# Fitting an antibody Fv to a RelE/ParE family toxin

The starting design is an antibody Fv lying across two helices and a strand of a type II toxin-antitoxin system RelE/ParE family toxin from Pseudomonadota.

Target: MRRYRVLRHPSVADDLADIAWLIADYAGREIALRKVDEIETVIQELGKVPHKGSLRSEIAHGLRAIPAAGKGVVCFTVDDEHQVVRIVAIGYAGSDWTRVTQNRT

Starting design: VH: QVQLQESGPGLVAPSQSLSITCTVSGFSLTSYAVNWVRQPPGKGLEWLGMIDQDGDTYYNSALKSRLSISKDNSKSQVFLKMNSLHTDDTARYYCARSRGTWFDYWGQGTTLTVSS VL: DIVLTQSPASLSASVGETVTITCRASGNVGKTLAWYQQKQGKSPQLLVYYVAFLADGVPSRFSGSGSGTQYSLKINSLQPEDFGSYYCQHGNSYTITFGGGTKLEIK

Folding the sequences together gives this model.
Amino acid sequence: MRRYRVLRHPSVADDLADIAWLIADYAGREIALRKVDEIETVIQELGKVPHKGSLRSEIAHGLRAIPAAGKGVVCFTVDDEHQVVRIVAIGYAGSDWTRVTQNRT
Amino acid sequence: QVQLQESGPGLVAPSQSLSITCTVSGFSLTSYAVNWVRQPPGKGLEWLGMIDQDGDTYYNSALKSRLSISKDNSKSQVFLKMNSLHTDDTARYYCARSRGTWFDYWGQGTTLTVSS
Amino acid sequence: DIVLTQSPASLSASVGETVTITCRASGNVGKTLAWYQQKQGKSPQLLVYYVAFLADGVPSRFSGSGSGTQYSLKINSLQPEDFGSYYCQHGNSYTITFGGGTKLEIK
């Protein structure tokens, strides 16, 4: 089975840090780290099964969104020609991930 | 139980190549990235590069032309190669596991001396 | 590329004192900022990540803070085992950068 390369917008690292801070504020550091790890697992699995999630072309051309860690959303595009999944943004619990995604696409 | 251990040649002449092996245990190289960091005597830490879970590599831009990182997932080994050594490359070389953007476990390091 | 400038480069303090080490970034680094301690002759060890999250086993006398381009590590009630060097570190998805270090010496 072909594995797609998973690339991330540079700001995705800070998206995950923002999510960790958000969760830690109401649920503690341990729960925050566990939720971030769940999101990371979803991201990694997109390399194996890239065409998951809902197509959301109304937000950005070719954009897909998949839920993660209960309240999280992983926003990505799939380039079949180069076998690449591009993670554009990570949102959580009521964040305006739609606008963030548009600014990065 | 997570461990990383570096092994390398110790002493190398200028213009030669360095090869260092990082052997890991307690985690899978398909689940975590591994980074290389060096420290010249009496100086600070310098990130050299990393190899991610998928085998993609990223390098310090200042050293990119001389560096190569590879791994063998089945042997739990990560390899650093550096070409065209100078005496300035004398340093302690560490491998470290990254979680997110930080390094949660480090090896003990191995010293490389570049001397004629 | 982000450059991290630590201050002071060297610091002497007595046991029981409170010290603060500063890390200034050349651009906004958000929340992807960590701190490491390196005792003489030893490997670095993670102290703080995500600006303020303490790593497992790190005493509560350590605390991190900051935002934007300005970050700090505070050590309350300094202990003899806190002697060593301290480094801040930033990373995005592809690039890792360390500060120049702060050497903490006990008077």

H: and L: mark the antibody's heavy and light chains, each numbered sequentially, and unprefixed residues belong to the target. All structures and outcomes here are computed, and none has been checked by experiment.

The light chain covers the helical face. L:Tyr49, L:Tyr50 and L:Phe53 rest on a largely nonpolar patch around Ala20, Trp21 and Leu33, L:Lys31 pairs with Asp18, and CDR-L3 meets Arg8, His9 and Pro10. The heavy chain supplies salt bridges from H:Asp54 to Arg3, H:Asp56 to Arg5 and H:Arg99 to Asp37.

## Design 1

H:Asp56Asn is superior to the starting design by the score. This CDR-H2 position trades its salt bridge with Arg5 for hydrogen bonds to Arg5 and the Val6 backbone, and now leans on Leu7. An amide can donate hydrogen bonds as well as accept them, which probably suits the exposed strand edge. This becomes the working design.

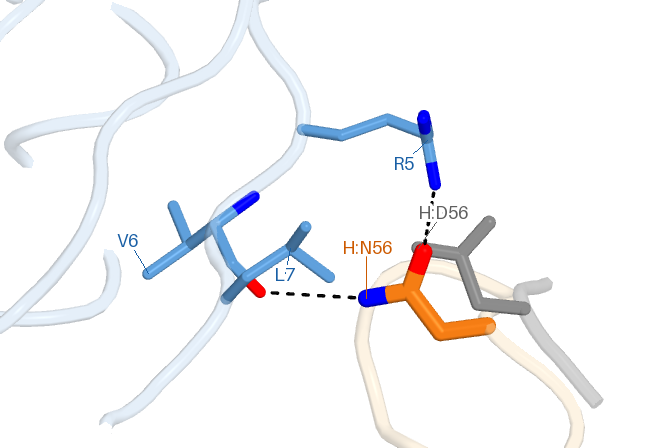
H:Asp56Asn beside Arg5, Val6 and Leu7, with the old side chain gray, the new one orange and target residues blue. Here and below, any dashes link polar atoms that lie close in one sampled model; only those that persist from model to model count as bonds in the text.

## Design 2

With L:Ser93Asn, the score is about level with the working design. Asparagine preserves serine's hydrogen bond to the His9 backbone and adds contact with Arg8, to no evident advantage. Serine stays.

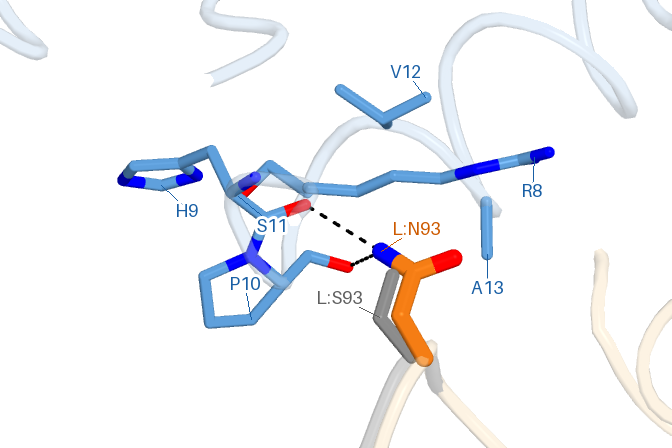
L:Ser93Asn with the target segment from Arg8 to Ala13.

## Design 3

Combining L:Tyr49Trp and L:Asn92Gly gives a far inferior score. The larger framework ring still meets Leu33, while glycine gives up the CDR-L3 contact with Pro10. A new hydrogen bond from the H:Thr30 backbone to Gln44 does not compensate. Either edit could be responsible, and neither is kept.

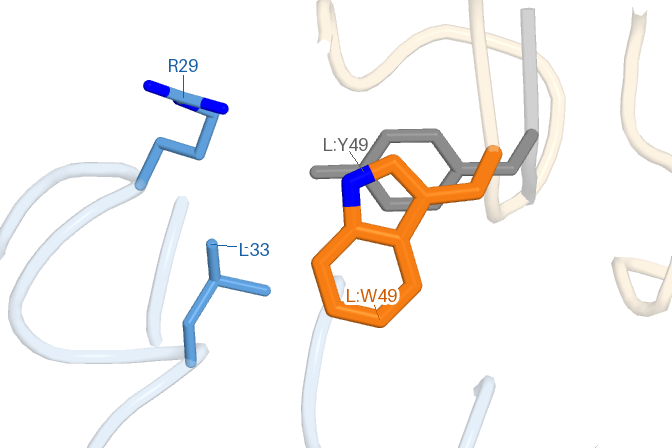
L:Tyr49Trp near Arg29 and Leu33.

## Design 4

L:Asn92Trp is far inferior by the score. Where asparagine sat against Pro10, tryptophan only grazes Pro10 and Ser11, and neighboring L:Ser93 loses its hydrogen bond to His9. The indole may be too bulky to fit without shifting the loop.

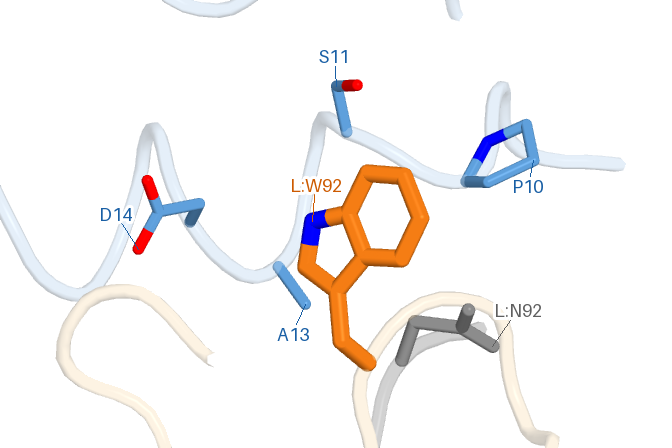
L:Asn92Trp with Pro10, Ser11, Ala13 and Asp14.

## Design 5

The score rates L:Lys31Val inferior. Valine keeps this CDR-L1 position against Ala17 and Trp21 but cannot pair with Asp18. H:Gln53 gains contact with Gln44, while L:Thr32 and L:Asn92 slip off Ala13 and Pro10. Lysine seems useful for offering both a hydrocarbon stem and a charged tip, and it stays.

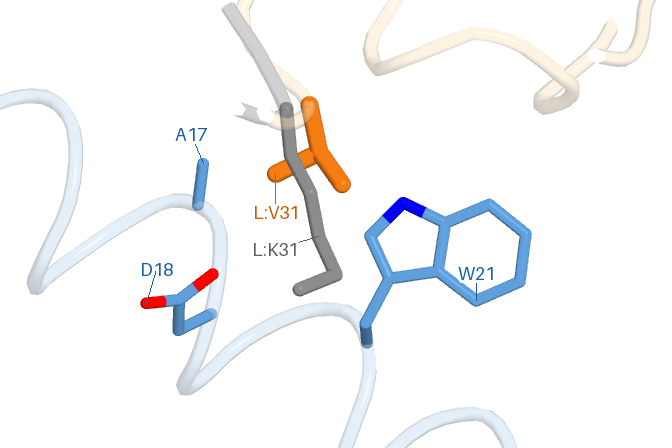
L:Lys31Val facing Ala17, Asp18 and Trp21.

## Design 6

Together, L:Lys31Ser and L:Phe53Ala are far inferior by the score. The complex can no longer be placed reliably, so the new contacts are unknown. The edits remove both the lysine that paired with Asp18 and the CDR-L2 ring that spanned Ala20, Trp21, Ala24 and Arg29, and their costs cannot be separated.

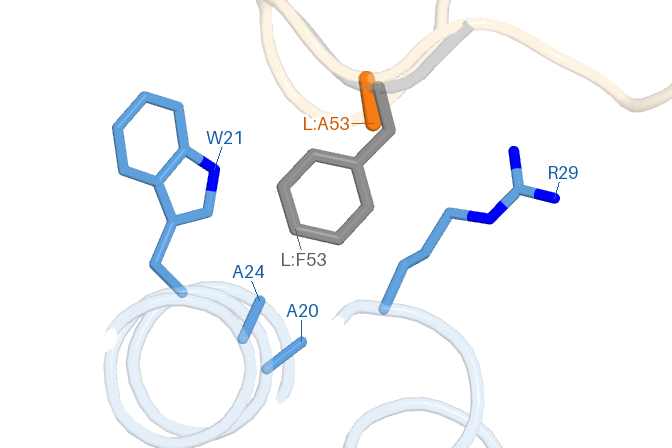
L:Phe53Ala, laid onto the earlier design's pose, with Ala20, Trp21, Ala24 and Arg29.

## Design 7

H:Tyr58Asp with L:Ser93Arg leaves the score essentially unchanged. The CDR-H2 tyrosine only brushed Leu7, and aspartate finds no lasting partner. Arginine replaces serine's hydrogen bond to His9 with contact against Arg8, where repulsion between like charges may offset the added packing. Neither edit is adopted.

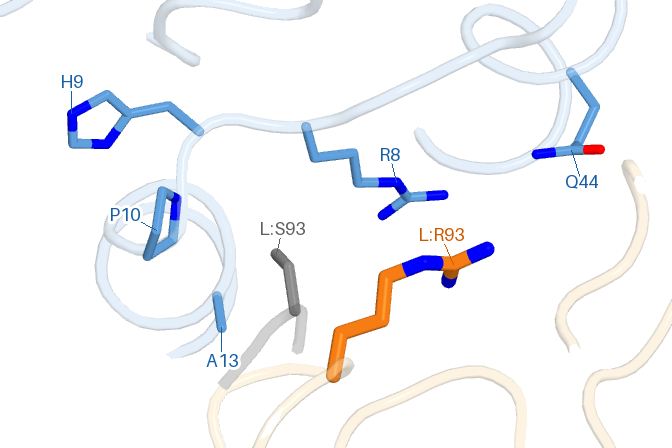
L:Ser93Arg with Arg8, His9, Pro10, Ala13 and Gln44.

## Design 8

L:Tyr50Phe plus L:Asn92Arg proves inferior by the score. Phenylalanine retains the contacts with Ala17 and Ala20 and the backbone hydrogen bond to Trp21. Arginine leaves Pro10 for a salt bridge with Asp14, while L:Ser93 and L:Tyr94 lose their hydrogen bonds to the target backbone. Despite a few gains elsewhere, that rearrangement of CDR-L3 may be the cost, though the missing tyrosine hydroxyl could also matter.

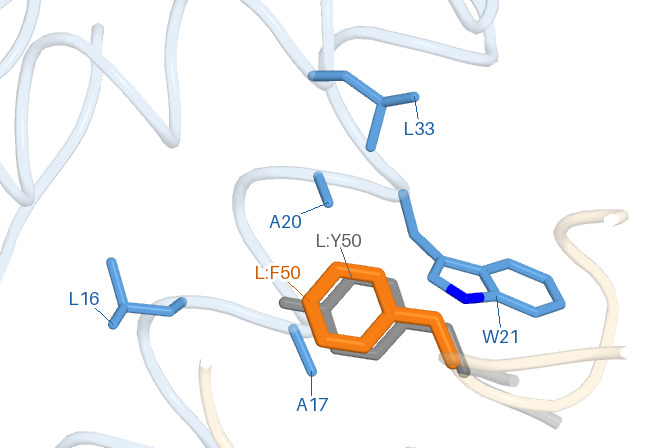
L:Tyr50Phe among Leu16, Ala17, Ala20, Trp21 and Leu33.

## Design 9

For L:Lys31Asp, the score is far inferior, and no dependable binding arrangement is predicted. A short acid replaces the lysine that lay along Ala17 and Trp21 and paired with Asp18. Repulsion from Asp18 would explain why this fares worse than neutral valine.

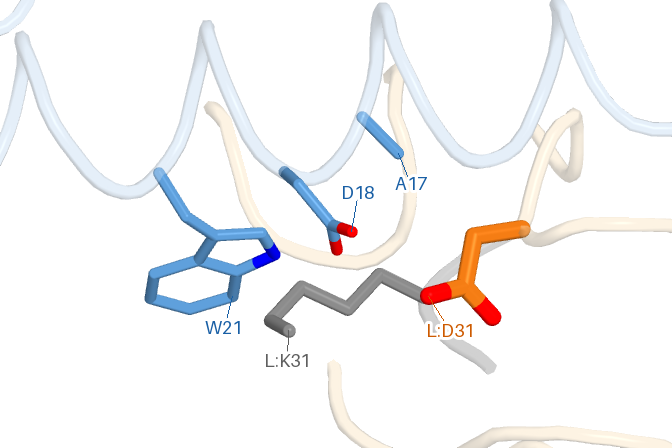
L:Lys31Asp near Ala17, Asp18 and Trp21.

## Design 10

H:Gly100Gln with L:Tyr94Asn is superior by the score. In CDR-H3, where glycine had no stable contact, glutamine reaches Val36 and hydrogen bonds to Glu40. H:Arg99 also settles against Glu40, and H:Ser31 and H:Gln53 engage Gln44. Meanwhile, L:Asn94 only skims Arg8 and Pro10, giving up tyrosine's hydrogen bond and packing there.

Broader heavy-chain coverage of this helix is a plausible explanation, but the edits are not tested separately. Both enter the working design.

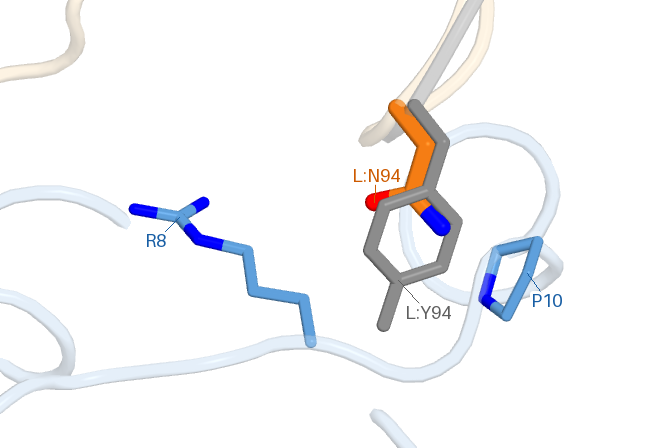
L:Tyr94Asn beside Arg8 and Pro10.

## Design 11

Against the updated working design, L:Tyr49Ser with L:Asn92Pro is inferior by the score. Serine no longer reaches Leu33, and proline, which also constrains the loop backbone, makes only glancing contact with Pro10 and Ala13. Either loss of packing could account for the drop.

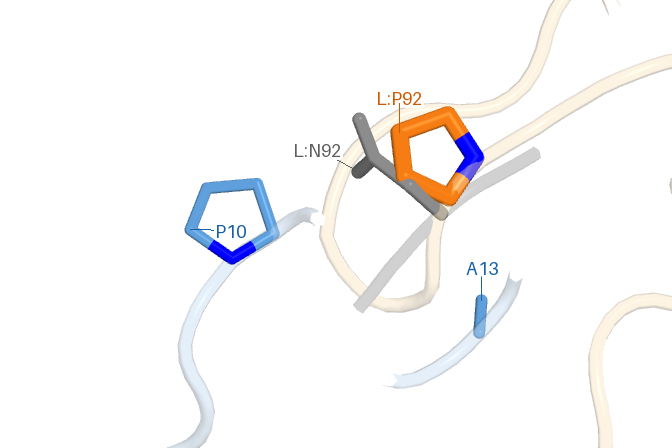
L:Asn92Pro near Pro10 and Ala13.

## Design 12

The score hardly moves for H:Gly55Asp with H:Arg99Lys. Heavy-chain position 55 has no persistent target contact in either form. Arginine engaged Asp37, Glu40 and Thr41, whereas lysine merely approaches the two acids, and nearby contacts with Val36 and Gln44 disappear. These losses do not explain the level outcome, and the working design stands.

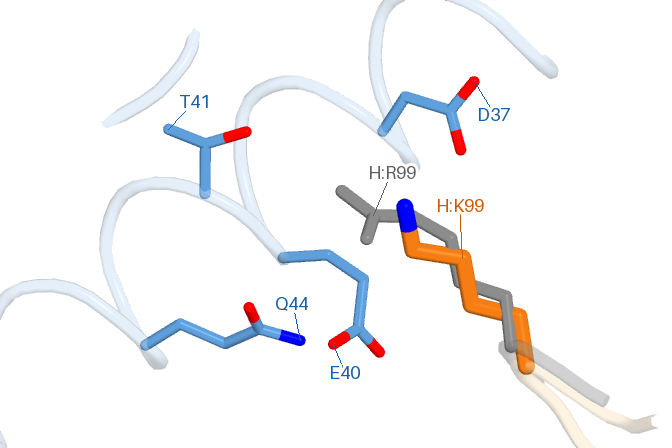
H:Arg99Lys with Asp37, Glu40, Thr41 and Gln44.

## Design 13

H:Arg99Lys alone is also on a par with the working design. Lysine lies against Glu40 without the Asp37 salt bridge or Thr41 hydrogen bond, and the same Val36 and Gln44 contacts go. A positive charge near this acidic stretch may be enough, whatever its exact geometry. Arginine stays.

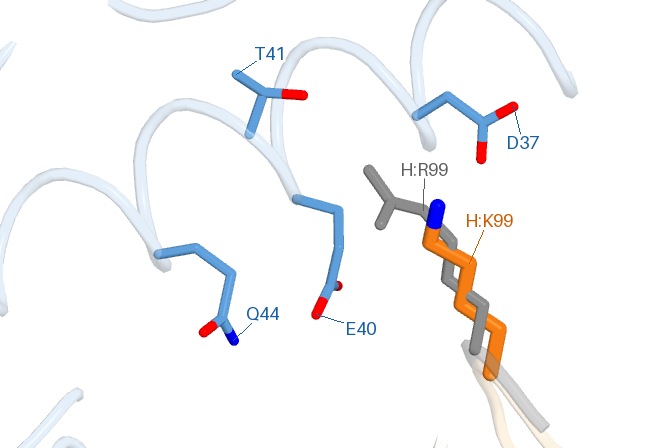
H:Arg99Lys near Asp37, Glu40, Thr41 and Gln44.

## Design 14

H:Tyr58Gly makes no appreciable difference to the score. Removing the ring sacrifices only a faint contact with Leu7, which suggests, as the aspartate variant did, that this position is peripheral. The edit is not carried forward.

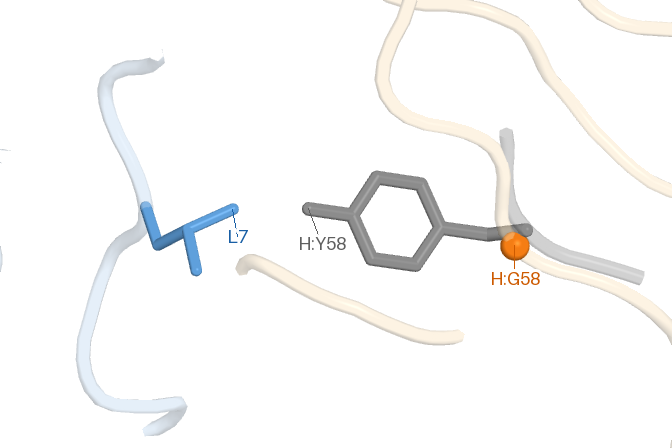
H:Tyr58Gly beside Leu7.

## Design 15

L:Asn92His scores about the same as the working design. Histidine exchanges the Pro10 contact for a hydrogen bond to Asp14. L:Asn94 gains a hydrogen bond to the Arg8 backbone, while H:Asp54 loses one to Val6 and L:Thr32 leaves Ala13. Contact with Pro10 thus appears replaceable by a modest polar side chain that finds another partner. Asparagine remains.

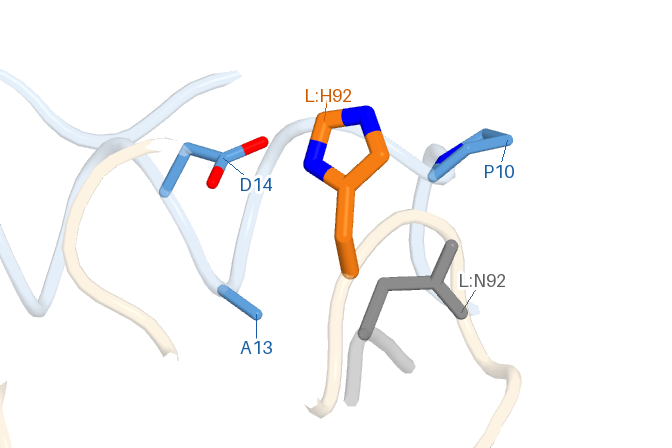
L:Asn92His with Pro10, Ala13 and Asp14.

## Design 16

Pairing L:Leu54Trp with L:Asn94Met produces a comparable score. The CDR-L2 position, previously just within reach of Arg29, now hydrogen bonds to it through the backbone, which needs no particular side chain. Methionine settles on Pro10, and L:Ser93 bonds to the Arg8 backbone. The extra contacts bring no clear benefit, so neither edit is kept.

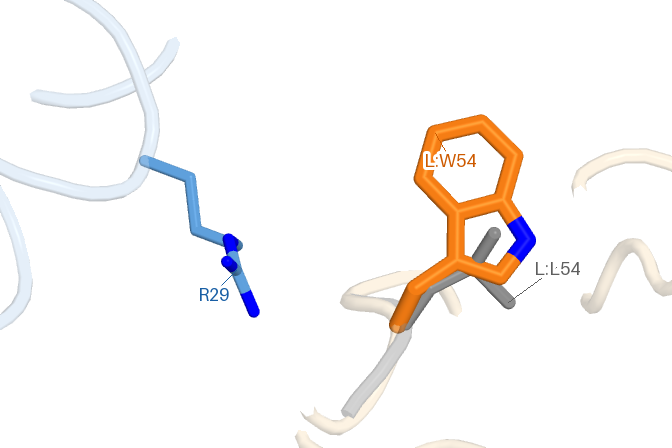
L:Leu54Trp near Arg29.

## Design 17

H:Asp52Glu with L:Leu54Thr is roughly even by the score. Before and after, these positions make only marginal contact with Val6 and Arg29, respectively. The L:Lys31 backbone gains a hydrogen bond to Asp14, while heavy-chain contacts with Val6, Leu7 and Gln44 drop away. The working design is retained.

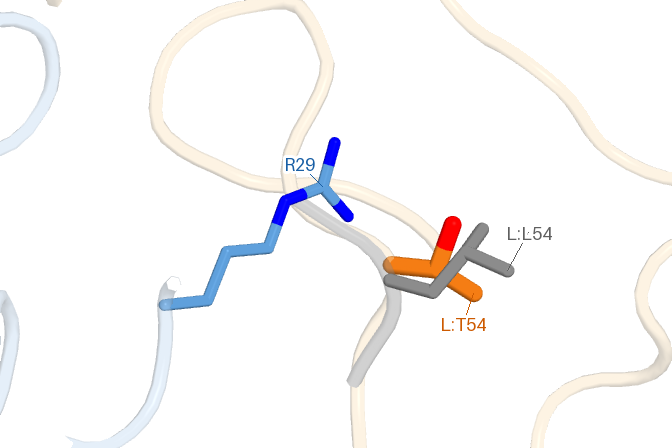
L:Leu54Thr near Arg29.

## What this target wants from a binder

The best design overall is design 10, carrying H:Asp56Asn, H:Gly100Gln and L:Tyr94Asn. It is far superior to the start by the score, and its interface is predicted with confidence.

Final design: VH: QVQLQESGPGLVAPSQSLSITCTVSGFSLTSYAVNWVRQPPGKGLEWLGMIDQDGNTYYNSALKSRLSISKDNSKSQVFLKMNSLHTDDTARYYCARSRQTWFDYWGQGTTLTVSS VL: DIVLTQSPASLSASVGETVTITCRASGNVGKTLAWYQQKQGKSPQLLVYYVAFLADGVPSRFSGSGSGTQYSLKINSLQPEDFGSYYCQHGNSNTITFGGGTKLEIK

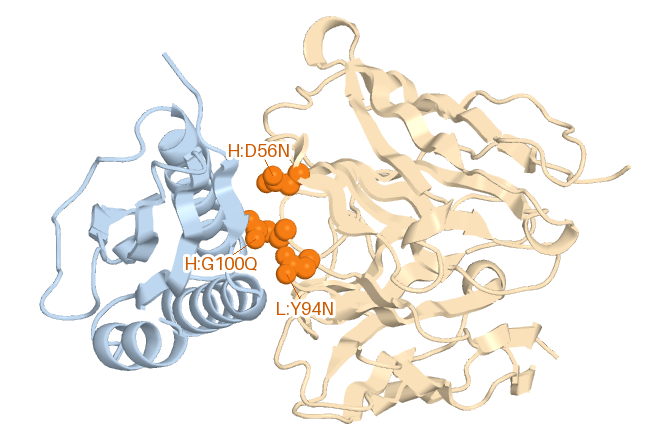
The whole final complex, with the target pale blue, the binder pale orange and side chains that differ from the start as orange spheres.

On the light chain, the predictions favor a long, positive side chain at L:Lys31, covering Ala17 and Trp21 and pairing with Asp18. They are also consistent with keeping the rings of L:Tyr49, L:Tyr50 and L:Phe53 over the Ala20, Trp21 and Leu33 patch, although these were only edited alongside other positions. Near Pro10 and Asp14, light-chain position 92 does best with a modest polar residue, asparagine or histidine.

On the heavy chain, the predictions favor the neutral amide of H:Asn56 along the Arg5 to Leu7 strand, with H:Asp54 alongside pairing with Arg3. The helix bearing Asp37 and Glu40 accepts arginine or lysine at position 99 and appears to suit H:Gln100, whose benefit is seen only together with L:Asn94. H:Tyr58, L:Leu54 and L:Ser93 tolerate the replacements tried.

The predictions argue against losing the positive charge opposite Asp18, above all for an acid, and against tryptophan at light-chain position 92. Extra contacts at the rim do not by themselves improve predicted binding.